Mutating a nanobody against YjbR

The target was the YjbR protein from Actinomycetes: MSATGDDVRAYALSLAETSEQFAWGMPIFRVAGKLFLTLPENETSMAVRCPAVDRDELVVAEPEKFWIAAHEANNPWVRVRLAALDDRDELEAIVLDSWRQAAPRHLLDDAE

The starting nanobody, numbered sequentially along its chain, was: EVQLVESGGGLVQAGGSLRLSCVASGITISDSPMAWYRQPPGNERDWVATIFRDRTGYADSVKGRFTVSRDNAKNTLYLQMNSLEPEDTATYYCWDNSNRIWGQGTLVTVSS

Predicted starting complex, target first:
Amino acid sequence: MSATGDDVRAYALSLAETSEQFAWGMPIFRVAGKLFLTLPENETSMAVRCPAVDRDELVVAEPEKFWIAAHEANNPWVRVRLAALDDRDELEAIVLDSWRQAAPRHLLDDAE
Amino acid sequence: EVQLVESGGGLVQAGGSLRLSCVASGITISDSPMAWYRQPPGNERDWVATIFRDRTGYADSVKGRFTVSRDNAKNTLYLQMNSLEPEDTATYYCWDNSNRIWGQGTLVTVSS
């Protein structure tokens, strides 16, 4: 699919206690106040939480979808090119995984 | 200023071997995932191989035949290509994942 920032926004805002704000020249998303997603580059990409070990594997296996932004090599975030995503399920899985890393326990306990 | 300069392309017979080099300046290649792509004449650019830290990844079409490596002291990325086939004919590009910069390419032609 050729996913867009609107696709990301629609799914992210469907998640509990999630809000959108504008900061650093771009839309950003927080769950219960904690940042888990940004839409840089005029909403053609997103930055999401990803443990560094998992991120390094993703960028090596699928560099057309994932990259490590300059100065973020030691941060647990990965950049995602939205147009390279295969389908909506992939988009939603990536966004949800990031949300779960930032979400407070009471939201995770309900989902478990 | 970041620059990537590929070399080592040429004409080779099927079954032969070739080693490509990509010399980087303006960055330290060990800090970024580095990849090789190739573009057959009249076609899209296809991913070939990526190296980052102690990890490597390969497209299925080249696994077991190609090896990506680097020499950090020379700030140089390599692609060792063995058992070359005519379908490997392409312009090969070096890619800096973190800075999202391409080299100018080096042509590999594999003849029967």
């Amino acid at each position: 699919m050729s996913a867009t920032g609107d696709d990301v926004r629609a799914y992210a805002l469907s998640l509990a206690e999630t809000s959108e704000q504008f900061a650093w020249g771009m839309p950003i998303f927080r769950v219960a106040g904690k940042l888990f997603l940004t839409l840089p580059e005029n909403e053609t990409s997103m930055a999401v939480r990803c443990p560094a070990v998992d991120r390094d594997e993703l960028v090596v296996a699928e560099p057309e979808k994932f990259w490590i932004a300059a100065h973020e090599a030691n941060n647990p975030w990965v950049r995602v090119r939205l147009a390279a995503l295969d389908d909506r399920d992939e988009l939603e899985a990536i966004v949800l995984d990031s949300w779960r890393q930032a979400a407070p326990r009471h939201l995770l306990d309900d989902a478990e | 200023e970041v620059q990537l300069v590929e070399s080592g392309g040429g004409l080779v017979q099927a079954g032969g071997s070739l080693r490509l080099s990509c010399v980087a300046s303006g960055i330290t290649i060990s800090d970024s995932p580095m990849a090789w792509y190739r573009q057959p004449p009249g076609n899209e650019r296809d991913w070939v191989a990526t190296i980052f830290r102690d990890r490597t990844g390969y497209a299925d079409s080249v696994k077991g035949r190609f090896t990506v490596s680097r020499d950090n002291a020379k700030n140089t990325l390599y692609l060792q290509m063995n058992s070359l086939e005519p379908e490997d004919t392409a312009t090969y590009y070096c890619w800096d994942n973190s800075n999202r910069i391409w080299g100018q390419g080096t042509l590999v032609t594999v003849s029967s």

All structures and changes in binding described here are predictions, not measurements.

The first variant carried R100Q in CDR3, where the arginine formed a salt bridge with target E41 and packed against W67. Predicted affinity went up, and this became the parent sequence. Q100 hydrogen-bonded to target R81 instead, and binder T50, R53 and N97 gained hydrogen bonds to the target backbone. A neutral side chain may suit the neighborhood of R81 better than another positive charge.

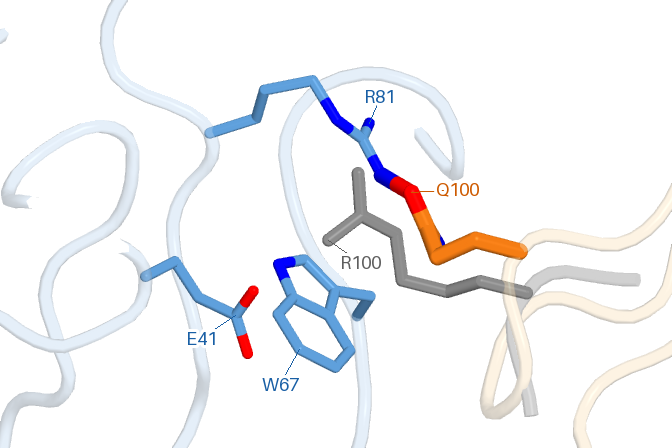
R100Q with target E41, W67 and R81; in close-ups the old side chain is gray, the new one orange and the target's residues blue. Dashes in these pictures mark polar contacts in a single prediction; a bond that most other predictions lack is treated as absent in the text.

P33M replaced a CDR1 proline that rested on target V59 and I68. The predicted outcome was a large loss of affinity. The binder could no longer be placed with confidence, perhaps because this hydrophobic spot suits a compact, rigid ring better than a long, flexible chain.

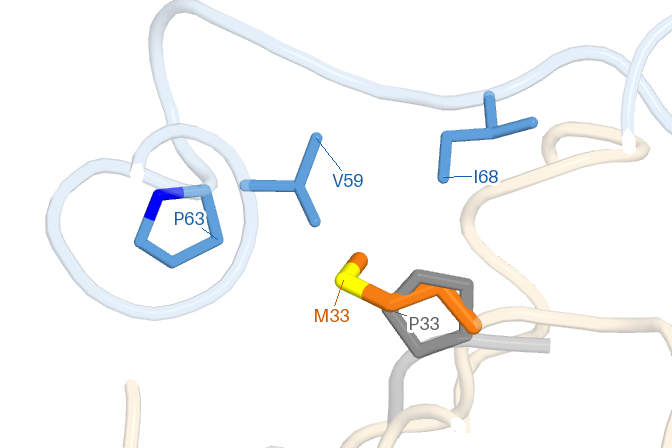
P33M with target V59, P63 and I68.

The next variant combined F52L, R55K, W95L and S98G. In CDR2, F52 lay against target D56 and I68, and R55 against D56 and E57. In CDR3, W95 touched target P63, and S98 hydrogen-bonded to the I68 backbone. In the model, these mutations left the binder far worse at binding, with no reliable pose. Losing aromatic surface could have hurt, but no single mutation could be blamed.

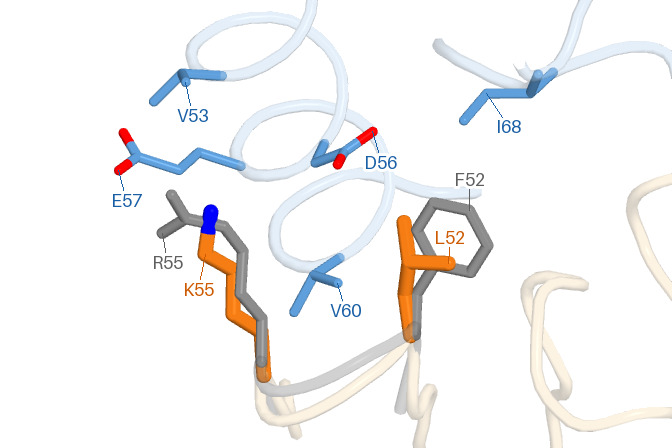
R55K and F52L with target V53, D56, E57, V60 and I68.

F52G, R55S, S98R and Q100N altered the binder's contacts with target D56, E57, I68 and R81. With these swapped in, the binder was predicted to be much weaker. Its position was uncertain, and removing the F52 ring was only one of several possible causes.

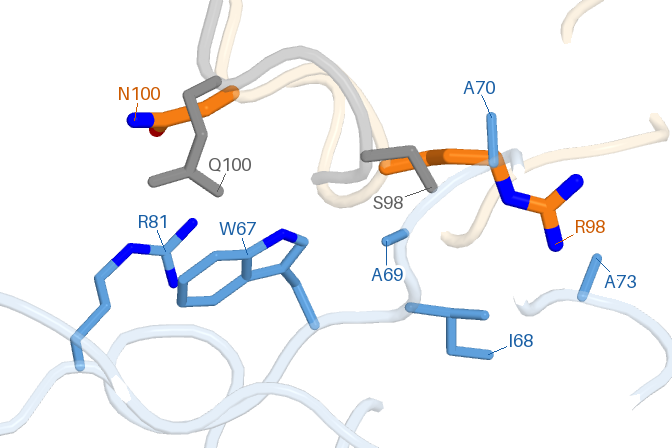
S98R and Q100N with target W67, I68, A69, A70, A73 and R81.

G57L added a side chain to a CDR2 glycine that only grazed target V60. Computed affinity fell sharply. The leucine found no steady partner, binder W47 lost its contact with target P63, and T50 lost its hold on V60. Binder Q100 and W102 gained hydrogen bonds to the P63 backbone and E64, respectively. The added bulk may have pushed the binder into a less favorable position.

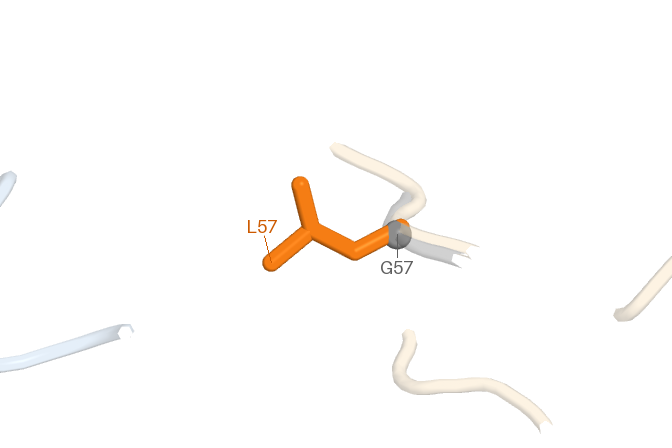
G57L, with the old binder laid onto the new pose and no target residue close enough to draw.

R55S, G57P, W95Y and S98R changed binder residues that met target D56, E57, V60, P63 and I68. The prediction was a steep loss of affinity. No dependable complex emerged. Proline could have strained CDR2, but its effect was not separated from the others.

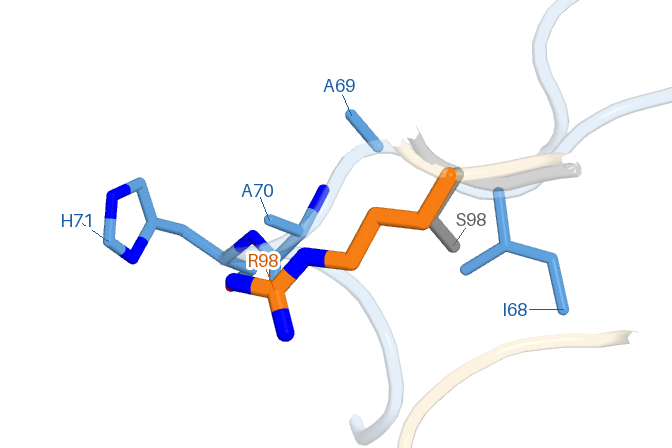
S98R with target I68, A69, A70 and H71, the variant laid onto the earlier design's pose.

S98R was then tried alone, replacing the serine bonded to the target I68 backbone. The modelled binder appeared far worse at binding and had no trustworthy pose. A small polar group can approach a backbone closely, where arginine probably did not fit. This mutation could have been enough to spoil both earlier combinations containing it.

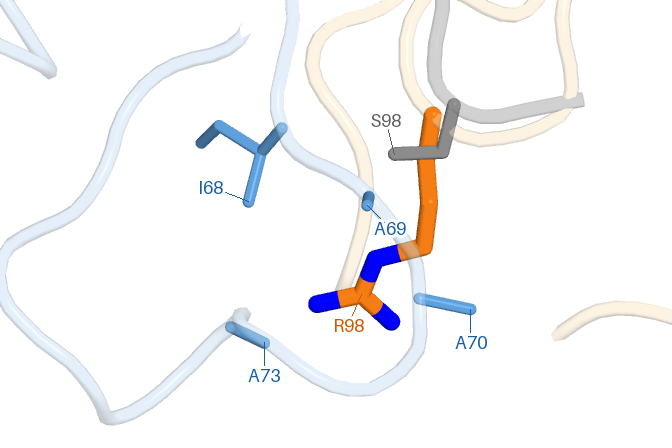
S98R with target I68, A69, A70 and A73.

P33V, F52L, T56L and G57P came together. Binder P33 and F52 shared target I68, while T56 and G57 brushed V60. The swaps produced a much weaker predicted binder. With no credible placement, altered packing could not be distinguished from altered loop shape.

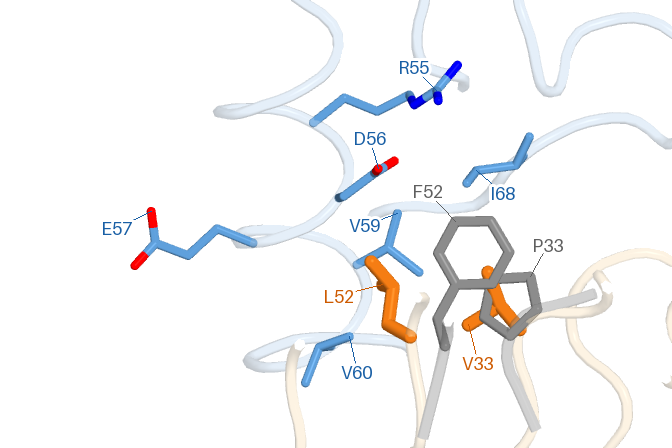
F52L and P33V with target R55, D56, E57, V59, V60 and I68, the variant laid onto the earlier design's pose.

Another variant carried F52V, R53T, G57H and N97S. Beyond the contacts of F52 and G57, this involved binder R53, which formed a salt bridge with target D56 and hydrogen bonds to N74 and the A73 backbone. It also involved N97, which packed on target W67 and bonded to the backbone of P63, F66 and I68. Predicted affinity dropped a long way. The pose was unresolved, and any of the mutations might have been responsible.

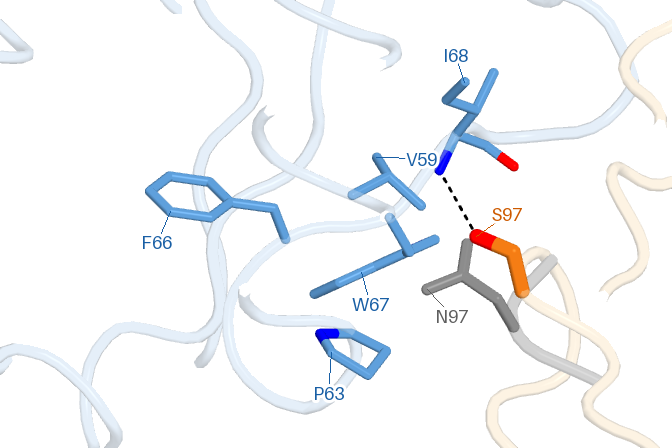
N97S with target V59, P63, F66, W67 and I68.

F52L, R55W, T56S and Q100G changed side chains facing target D56, E57, V60, I68 and R81. The computed result was a large loss of affinity. There was no convincing complex to explain it. Every variant with a smaller residue at binder position 52 had fared badly, though always alongside other mutations.

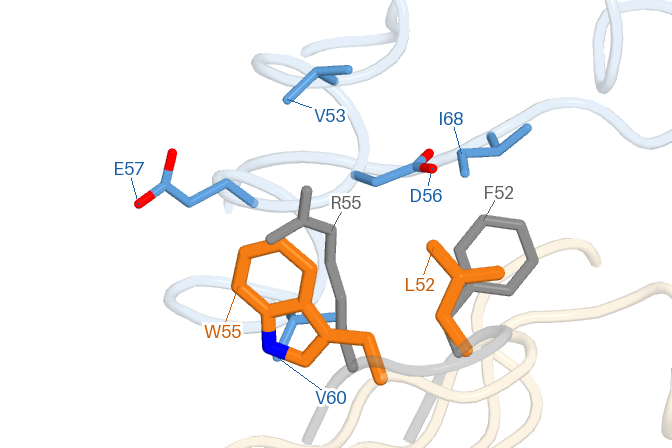
F52L and R55W with target V53, D56, E57, V60 and I68.

R55L replaced the binder arginine lying along target D56 and E57. In the model, it improved binding, and the variant became the parent sequence. Leucine kept both contacts and also reached V60, although binder R53 lost its bond to the target A73 backbone. Despite the acidic neighbors, packing against this helix seemed to matter more than a positive charge.

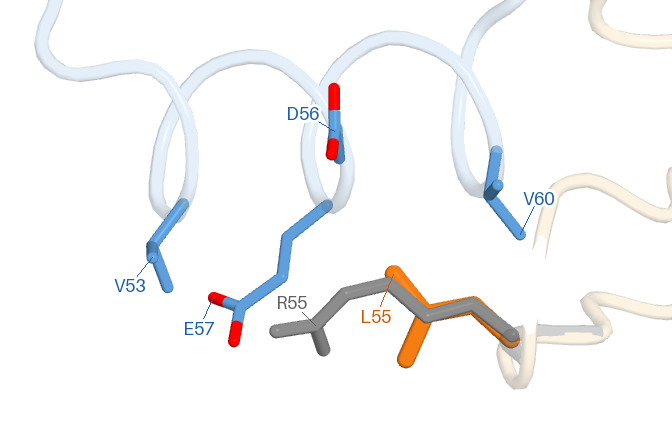
Binder R55L with target V53, D56, E57 and V60.

D31E, R53I, L55D and S98P were applied next. Binder D31 in CDR1 skimmed target A73, R53 paired with D56, L55 lay on the helix, and S98 bonded to I68. With these in place, the binder was expected to be far weaker. It could not be positioned reliably. Removing a salt bridge and putting aspartate beside acidic residues were plausible costs, though neither was isolated.

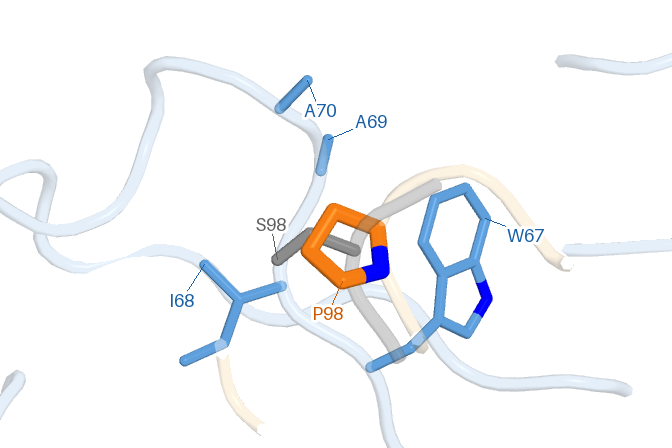
S98P with target W67, I68, A69 and A70, the variant laid onto the earlier design's pose.

R53K changed the binder arginine that paired with target D56, hydrogen-bonded to N74 and sat near the like charge of target R55. Predicted affinity stayed about level, so the parent sequence was retained. Lysine lost the N74 bond but packed on D56 and kept the salt bridge, still close to target R55. The positive charge seemed to matter more than which side chain supplied it.

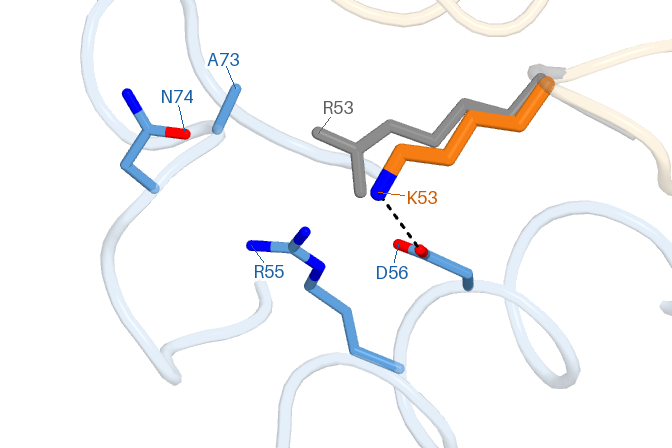
R53K with target R55, D56, A73 and N74.

N97D altered the binder asparagine that touched W67 and bonded to the backbone of the target's P63–I68 loop. The predicted outcome was a severe loss of affinity, without a reliable pose. Aspartate has nearly the same shape, but its charged side chain cannot donate hydrogen bonds, which the loop's backbone carbonyls probably required.

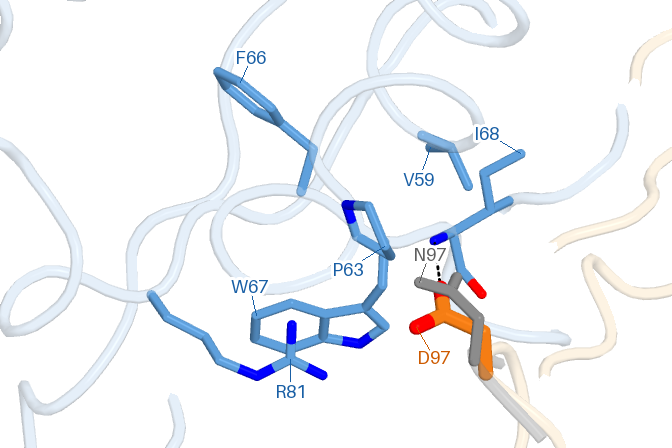
N97D with target V59, P63, F66, W67, I68 and R81.

N97Y put an aromatic ring at the same site against the target loop. This left the modelled binder much worse at binding. Its placement was again uncertain. Tyrosine can donate a hydrogen bond, but probably had the wrong size and reach to stand in for the amide.

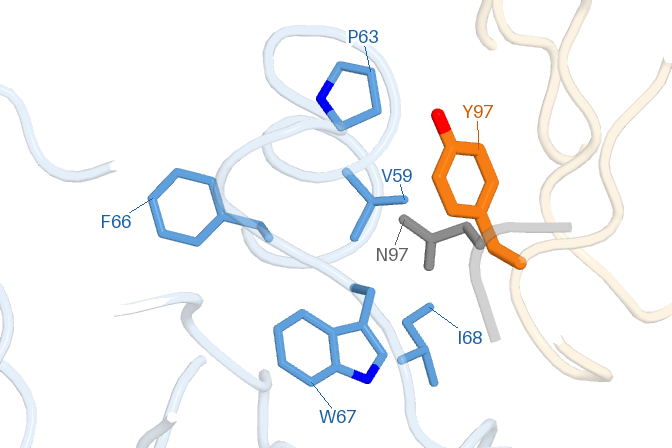
N97Y with target V59, P63, F66, W67 and I68.

I29V, F52Y, R53K and Q100N were combined. Binder I29 in CDR1 had no steady target contact, F52 packed on D56 and I68, R53 paired with D56 and bonded to N74, and Q100 now touched W67 as well as R81. With these swapped in, the predicted binder was far stronger and became the parent sequence. Y52 kept the ring's contacts and K53 kept the salt bridge, while neither V29 nor N100 steadily touched the target. Target R81 instead packed against binder W95 and bonded to the N97 backbone. Shortening residue 100 may have allowed that rearrangement, but no mutation could be credited individually, and R53K alone had made little difference.

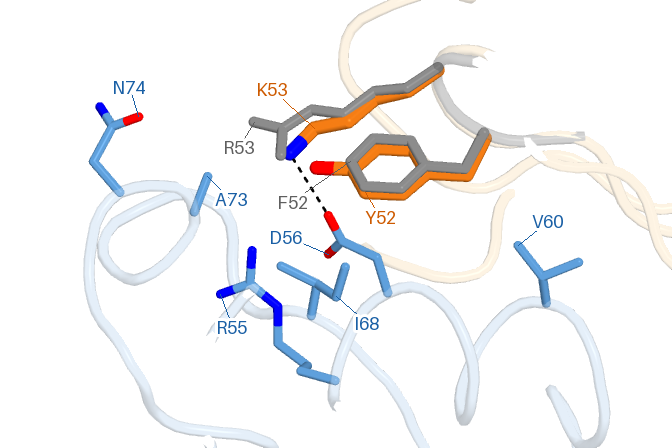
F52Y and R53K with target R55, D56, V60, I68, A73 and N74.

That variant was the best overall, with a confidently modelled interface and much better predicted binding than the start. It carried I29V, F52Y, R53K, R55L and R100N, the last by way of glutamine.

Its sequence was: EVQLVESGGGLVQAGGSLRLSCVASGITVSDSPMAWYRQPPGNERDWVATIYKDLTGYADSVKGRFTVSRDNAKNTLYLQMNSLEPEDTATYYCWDNSNNIWGQGTLVTVSS

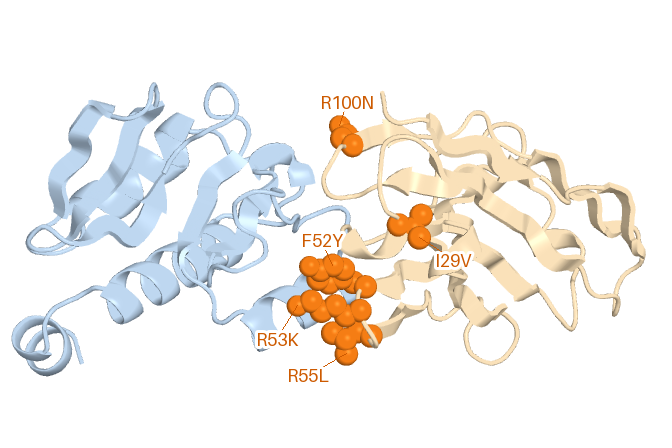
The whole final complex, with the target pale blue, the binder pale orange and side chains that differ from the start as orange spheres.

Against the target's R55–A61 helix and neighboring I68, the predictions favored a compact proline at binder position 33, an aromatic ring at 52, a positive charge at 53 for target D56, and leucine at 55 to reach V60. Binder T50 also held V60, while framework W47 covered A61 and P63, and Y37 met E64. Along the target's P63–I68 loop, they favored a small neutral amide at 97 and serine at 98 to bond with the backbone, with W95 packed on P63 and R81. Position 100 did better with a neutral amide than with arginine and needed no direct contact.

The predictions argued against extra bulk at binder positions 33, 57, 97 and 98, and against a negative charge at 97. Shrinking the ring at 52 also looked risky, although that evidence came only from combined mutations.